Client: The target is bacterial large ribosomal subunit protein uL18: MSIIKKQLNTKQRKARVRSNISGSANQPRVSVKSSLSGMFVQIIDDSKGATLASGSTKGLKGTKTERASQLGEALGKKAIEAGVKTVVFDRGPKQFHGRIKALAESLRKSGLKF

My starting antibody Fv, numbered sequentially along each chain, is: VH: QVQLQESGPGLVKPSETLSLTCTVSGFSISTSSLHWVRQAPGKGLEWLGVIWSGIAIFYNTPFTSRLTISVDTSKNQFSLKLSSVTAADTAVYYCARLSPERPDHWGQGTLVTVSS VL: EIVLTQSPDFQSVTPKEKVTITCRASQSVGNKLHWYQQKPDQSPKLLIKHASTLESGIPSRFSGSGSGTDFTLTINSLEAEDAATYYCQQSFGLQDTFGQGTKLEIK

A model of the two together, with the target as the first chain:
Amino acid sequence: MSIIKKQLNTKQRKARVRSNISGSANQPRVSVKSSLSGMFVQIIDDSKGATLASGSTKGLKGTKTERASQLGEALGKKAIEAGVKTVVFDRGPKQFHGRIKALAESLRKSGLKF
Amino acid sequence: QVQLQESGPGLVKPSETLSLTCTVSGFSISTSSLHWVRQAPGKGLEWLGVIWSGIAIFYNTPFTSRLTISVDTSKNQFSLKLSSVTAADTAVYYCARLSPERPDHWGQGTLVTVSS
Amino acid sequence: EIVLTQSPDFQSVTPKEKVTITCRASQSVGNKLHWYQQKPDQSPKLLIKHASTLESGIPSRFSGSGSGTDFTLTINSLEAEDAATYYCQQSFGLQDTFGQGTKLEIK
Repeated sequence: MSIIKKQLNTKQRKARVRSNISGSANQPRVSVKSSLSGMFVQIIDDSKGATLASGSTKGLKGTKTERASQLGEALGKKAIEAGVKTVVFDRGPKQFHGRIKALAESLRKSGLKF
Repeated sequence: QVQLQESGPGLVKPSETLSLTCTVSGFSISTSSLHWVRQAPGKGLEWLGVIWSGIAIFYNTPFTSRLTISVDTSKNQFSLKLSSVTAADTAVYYCARLSPERPDHWGQGTLVTVSS
Repeated sequence: EIVLTQSPDFQSVTPKEKVTITCRASQSVGNKLHWYQQKPDQSPKLLIKHASTLESGIPSRFSGSGSGTDFTLTINSLEAEDAATYYCQQSFGLQDTFGQGTKLEIK
């Protein structure tokens, strides 16, 4: 069962320490994996085990934050074109860094709600 | 009516910069994904890069150091610059709107020859 | 990078025969795999989108199947006008790729 989120901070307070965030066709999950060299992001329908869109910062130019924003814009547009409107954002146990914030803001600017 | 048209010099000398412009009509760059694709004589299609919504530009990895895609949204144009060209860069260059949820639109292509 | 490998590279075929072209992706692309036809001196033409959906105006002898990593384009009864080069293309990632192409010629 997917976790429906109204606000990321509010829903995280309700989650257990080892929480699982699950997506669905109506509210897919945004999964973020970061490394020193870049980011890899997927939009996943957990009910079907299907990735609806994905992308990385590989091949993007600019600072790490600028590349994260570009990734969010492109992936958000691809998700909107695929019919995704609302997502649950899953950064895992990672701290909120500038790149993850830039990604999230660009996804929202592209029209995704979360 | 959606149209895309490539323009630019058909002949470029080795080591110089290949420069092409795609003029778009019937839709806005800010609402579309626009691509550059090339095809060397007798060879297959090679994807070069894309601009999404006039903002996010992504390149084919081997071309990252030589390729620049840019936009002029006021003229509804996007452009390609490929630096340090060699004979291997001789190709027909296409601009295209590739939207699988909608019909594709391709330019007619323009041949660029790299020769002394 | 997602690599698409087509098979065969070339096929000489007799009219009315069934022709099958395959495309294998180096990682799953879901259904974001598309087929193009290209005739000499022309721009590529979209035949099949999302693995199996026939584009408007394309004859019904063309069909596509598959998902994930393995895809097939089928021409059920080849006509002379189908002599062309065929490409698969993936749009799953932010970086698109094309297969190397399959050239069909008429015997």

Consultant: Every structure and binding outcome here is predicted, not measured.

Client: What is the verdict on heavy alanine 56 to glutamate?

Consultant: Strongly detrimental, the predictions say. Heavy Ala56 rests against target Gln70 and Glu73, and the variant has no reliable pose. A larger, negative side chain probably crowds this spot and repels that glutamate.

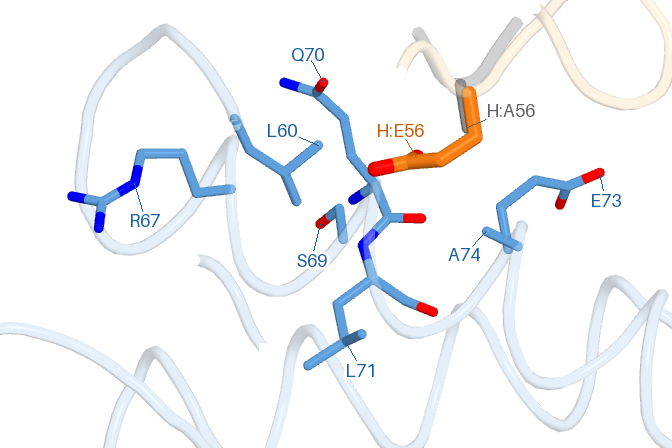
Heavy alanine 56 to glutamate near target Gln70 and Glu73, with the old side chain gray, the new orange and target residues blue. Throughout, dashed lines are the polar contacts of just the one model drawn; only those that persist from model to model count as bonds in the text.

Client: What happens to binding with heavy tyrosine 59 to glutamine, heavy glutamate 101 to histidine and light lysine 32 to leucine?

Consultant: It is predicted to go down, with no dependable pose. Removing heavy Glu101's negative charge near target Glu81 looks sensible, but heavy Tyr59's ring, which lies against target Lys61, goes too. Light Lys32 only grazes target Leu52. Their effects cannot be separated.

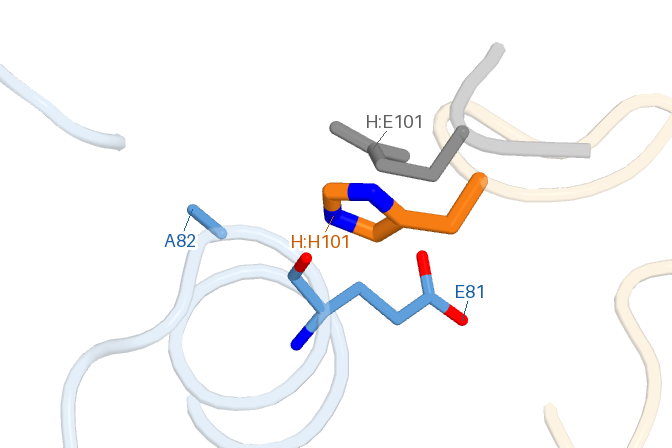
Heavy glutamate 101 to histidine beside target Glu81 and Ala82.

Client: Is the variant with heavy serine 53 to alanine, light phenylalanine 92 to glutamine and light glycine 93 to alanine a stronger binder?

Consultant: Yes, far stronger as modelled, and it becomes the running best. Light Phe92 simply leans on target Thr51 and Ser54. Glutamine lies against target Thr51 and Ala53 and hydrogen-bonds to Ser54's backbone and side chain, plausibly suiting an exposed strand. Neither new alanine makes much contact, though heavy Ile55 now reaches target Lys77 and heavy Phe58 reaches target Leu71. Credit belongs to the changes together.

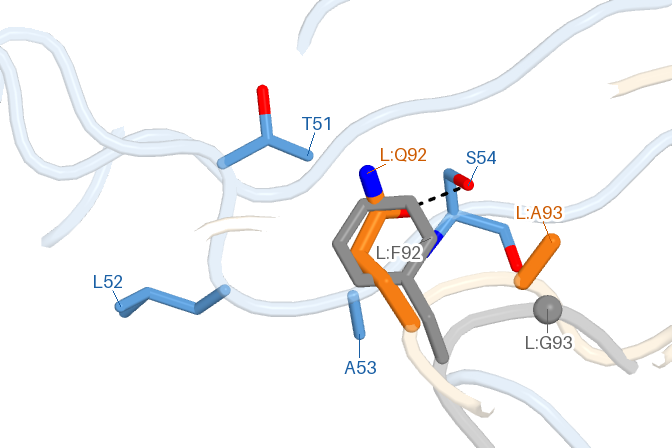
Light phenylalanine 92 to glutamine and glycine 93 to alanine along target Thr51 to Ser54.

Client: Do heavy tryptophan 52 to phenylalanine, heavy isoleucine 55 to valine and light alanine 93 to glycine do anything to binding at all?

Consultant: Yes, they are expected to weaken it. The pose differs: the smaller ring at heavy 52 keeps target Lys78 but loses Ala74, and heavy 55 trades target Glu73 and Lys77 for Leu60 and Leu71. A backbone hydrogen bond from light Gly93 to target Lys78 apparently cannot compensate.

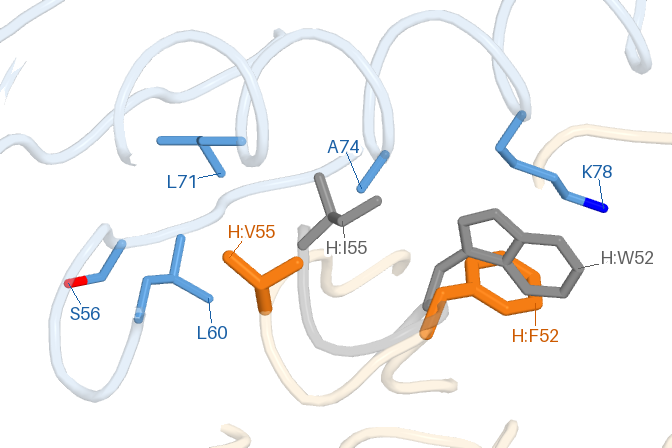
Heavy isoleucine 55 to valine and tryptophan 52 to phenylalanine with target Leu60, Leu71, Ala74 and Lys78.

Client: Your verdict on heavy tyrosine 59 to glycine?

Consultant: Very detrimental in the predictions. In the running best, heavy Tyr59 forms a backbone hydrogen bond with target Gly59 and nestles against it and target Lys61. Glycine removes the ring and adds flexibility, which may explain why no clear pose emerges.

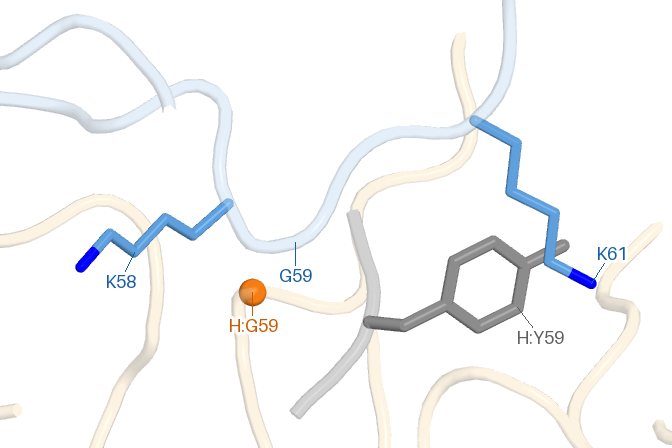
Heavy tyrosine 59 to glycine beside target Lys58, Gly59 and Lys61.

Client: What happens with heavy tyrosine 59 to serine, light lysine 32 to tyrosine and light alanine 93 to glutamine?

Consultant: Predicted binding drops sharply, and the placement is uncertain. The original light residues only brush target Leu52 and Ser54. Losing heavy Tyr59's fit against the target loop is a suspect, but the bulkier light replacements could also interfere.

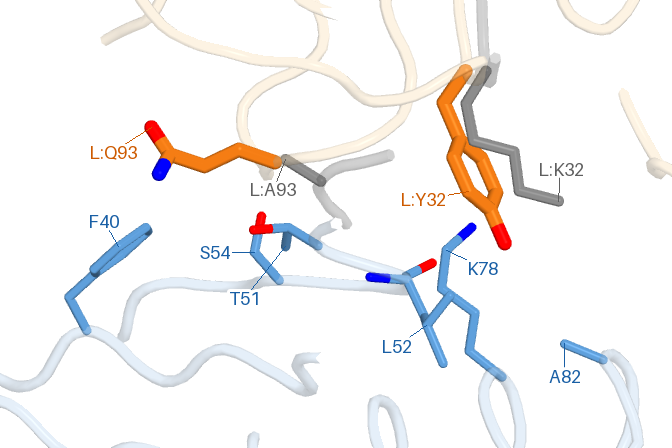
Light lysine 32 to tyrosine and alanine 93 to glutamine near target Leu52 and Ser54.

Client: Does heavy tryptophan 52 to tyrosine make a stronger binder?

Consultant: No, a much weaker one by computation, without a trustworthy pose. Heavy Trp52 spans Ala74 and Lys78, a turn apart on the target helix. A single ring probably covers that surface too poorly.

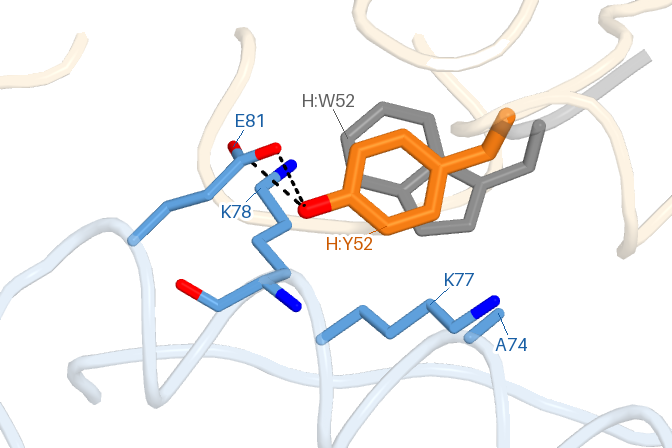
Heavy tryptophan 52 to tyrosine with target Ala74, Lys77, Lys78 and Glu81.

Client: Do heavy isoleucine 55 to histidine, heavy tyrosine 59 to serine and light leucine 94 to tyrosine affect binding at all?

Consultant: Yes, they greatly weaken predicted binding and leave the pose unresolved. Light Leu94 tucks among target Gly55, Ala74, Leu75 and Lys78, where tyrosine may not fit. However, heavy Ile55's helix contacts and heavy Tyr59's loop contacts are also at stake.

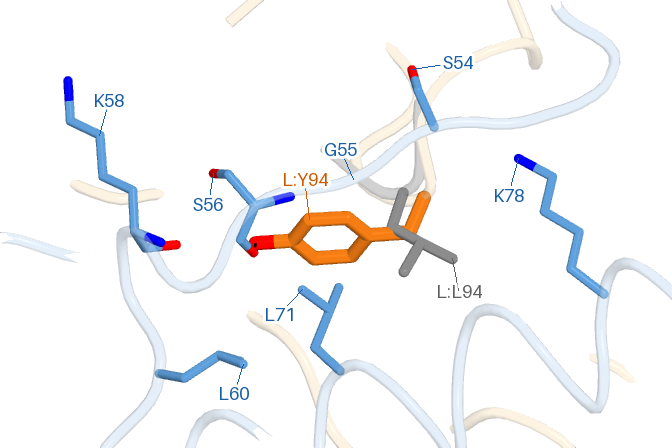
Light leucine 94 to tyrosine near target Ser54, Gly55 and Lys78.

Client: And the verdict on heavy phenylalanine 58 to glutamate, light lysine 32 to glycine and light glutamine 92 to proline?

Consultant: Severely detrimental as modelled, with no convincing pose. Heavy Phe58 covers target Leu60, Leu71 and Ala74, a greasy patch unlikely to welcome charge. Proline lacks the backbone NH and polar side chain that light Gln92 can offer target Ser54. Either could matter more than light Lys32's faint contact with target Leu52.

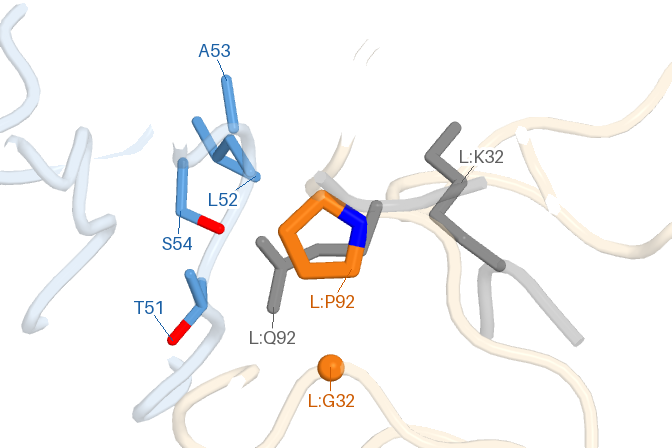
Light glutamine 92 to proline and lysine 32 to glycine along target Thr51 to Ser54.

Client: Where does binding go with heavy tryptophan 52 to phenylalanine, heavy isoleucine 55 to valine and light glutamine 92 to phenylalanine?

Consultant: Far down, by prediction. Heavy Phe52 retains only target Ala74, and heavy Val55 only target Glu73. Light positions 92 and 94 lose their hydrogen bonds to target Ser54, although bonds form elsewhere. The earlier variant with these heavy changes keeps light Gln92 and suffers less, suggesting glutamine matters, though light 93 also differs.

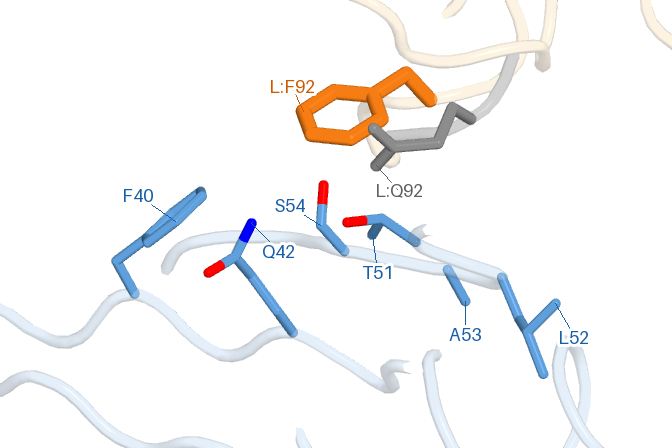
Light glutamine 92 to phenylalanine near target Thr51, Ala53 and Ser54.

Client: Is binding stronger with heavy phenylalanine 58 to methionine, heavy tyrosine 59 to tryptophan and light glutamine 95 to valine?

Consultant: No, it is computed to be far weaker, with no settled pose. Valine cannot reproduce light Gln95's hydrogen bond to the backbone of target Ser56, and the heavy changes reshape side chains facing target Leu60 and Lys61. Any of them could be responsible.

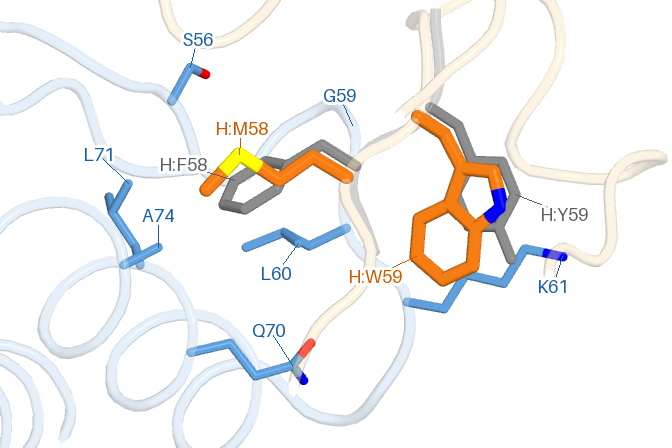
Heavy phenylalanine 58 to methionine and tyrosine 59 to tryptophan near target Leu60, Lys61 and Leu71.

Client: Does heavy isoleucine 57 to phenylalanine do anything?

Consultant: Yes, it weakens modelled binding drastically, and the pose becomes unreliable. Heavy Ile57 only skims target Gly59 and Leu60, so its contacts do not explain the loss.

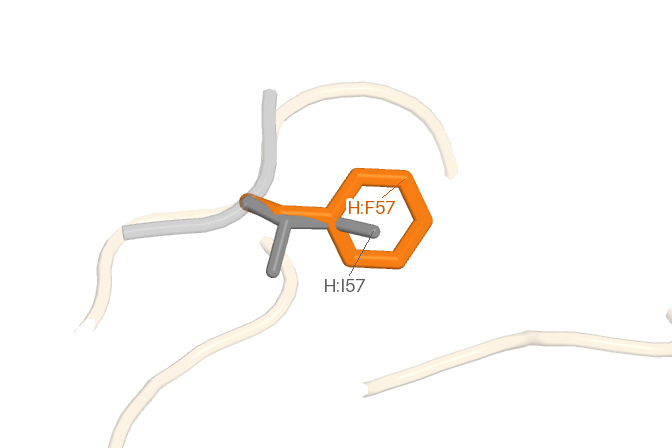
Heavy isoleucine 57 to phenylalanine, with no target residue close enough to draw.

Client: Verdict on heavy tyrosine 59 to histidine?

Consultant: Predicted to be highly detrimental, with no clear placement. Histidine is aromatic too, but its smaller, more polar ring seems a poor substitute against target Gly59 and Lys61.

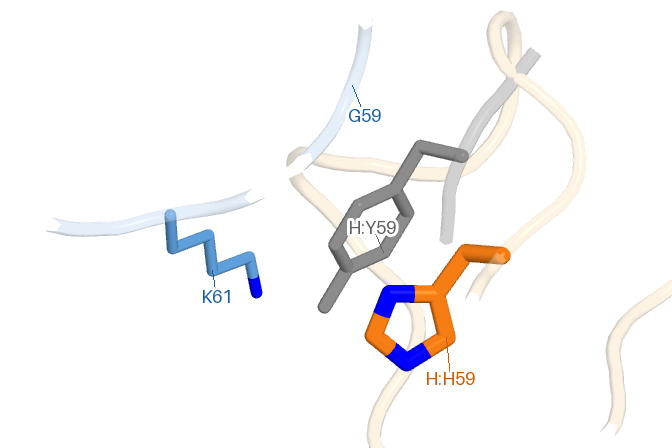
Heavy tyrosine 59 to histidine beside target Gly59 and Lys61.

Client: What happens to binding with heavy isoleucine 57 to arginine?

Consultant: It is predicted to go up, making this the running best. Isoleucine brushes the target loop, while arginine merely grazes target Ala74, so direct contacts do not explain it. The pose shifts, and heavy Ser33 gains hydrogen bonds to target Glu81. These may outweigh losses that include heavy Phe58's contact with target Leu71 and heavy Tyr59's backbone bond.

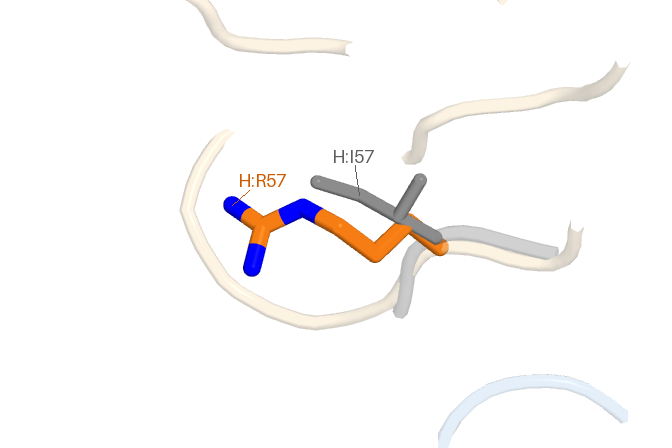
Heavy isoleucine 57 to arginine, with no target residue near enough to show.

Client: Do heavy alanine 56 to asparagine, heavy phenylalanine 58 to tyrosine and light leucine 94 to tryptophan give a stronger binder?

Consultant: No, the prediction is a far weaker one with no credible pose. Each enlarges a side chain already touching the target: heavy Ala56 at Glu73 and Ala74, heavy Phe58 at Leu60, and light Leu94 between strand and helix. Crowding is plausible, though its source is unclear.

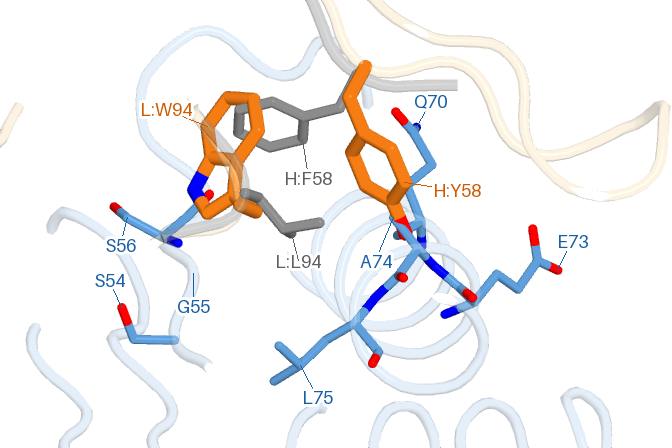
Light leucine 94 to tryptophan and heavy phenylalanine 58 to tyrosine near target Gly55, Ala74 and Leu75.

Client: Which design ranks best overall?

Consultant: The one carrying heavy Ala53 and Arg57 with light Gln92 and Ala93. It ranks far above the start, with a confidently predicted interface: VH: QVQLQESGPGLVKPSETLSLTCTVSGFSISTSSLHWVRQAPGKGLEWLGVIWAGIARFYNTPFTSRLTISVDTSKNQFSLKLSSVTAADTAVYYCARLSPERPDHWGQGTLVTVSS VL: EIVLTQSPDFQSVTPKEKVTITCRASQSVGNKLHWYQQKPDQSPKLLIKHASTLESGIPSRFSGSGSGTDFTLTINSLEAEDAATYYCQQSQALQDTFGQGTKLEIK

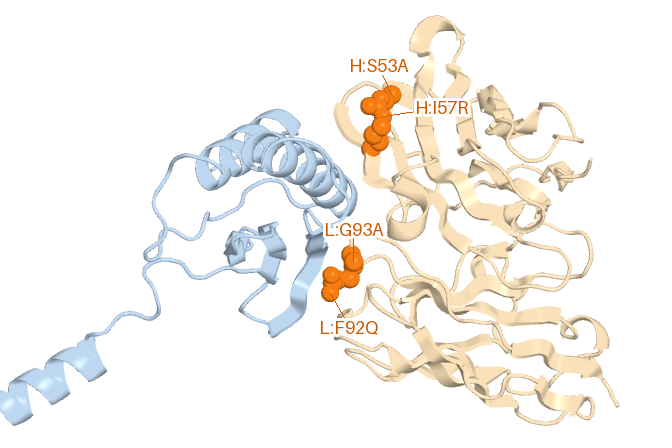
The whole final complex, with the target pale blue, the binder pale orange and side chains differing from the start as orange spheres.

Client: So what does this target want from a binder?

Consultant: The predictions favor hydrogen bonding along the target strand, where light Gln92 and the backbone of light Leu94 engage Ser54. Against the helix they favor well-sized hydrophobic side chains: broad heavy Trp52, aliphatic heavy Ile55 and light Leu94, and small heavy Ala56. The helix's charges have polar partners, with heavy Ser33 and Trp52 bonding to target Glu81, and light Asp96 forming a salt bridge with target Lys78.

They also favor heavy Phe58 against target Leu60, plus heavy Arg57 and Tyr59, whose value the final contacts do not explain. Avoid smaller rings at heavy 52, glutamate at heavy 56, phenylalanine at heavy 57 and replacing heavy Tyr59. Bulky aromatics at light 94 and phenylalanine or proline at light 92 also look unfavorable, though that evidence comes only from combined changes.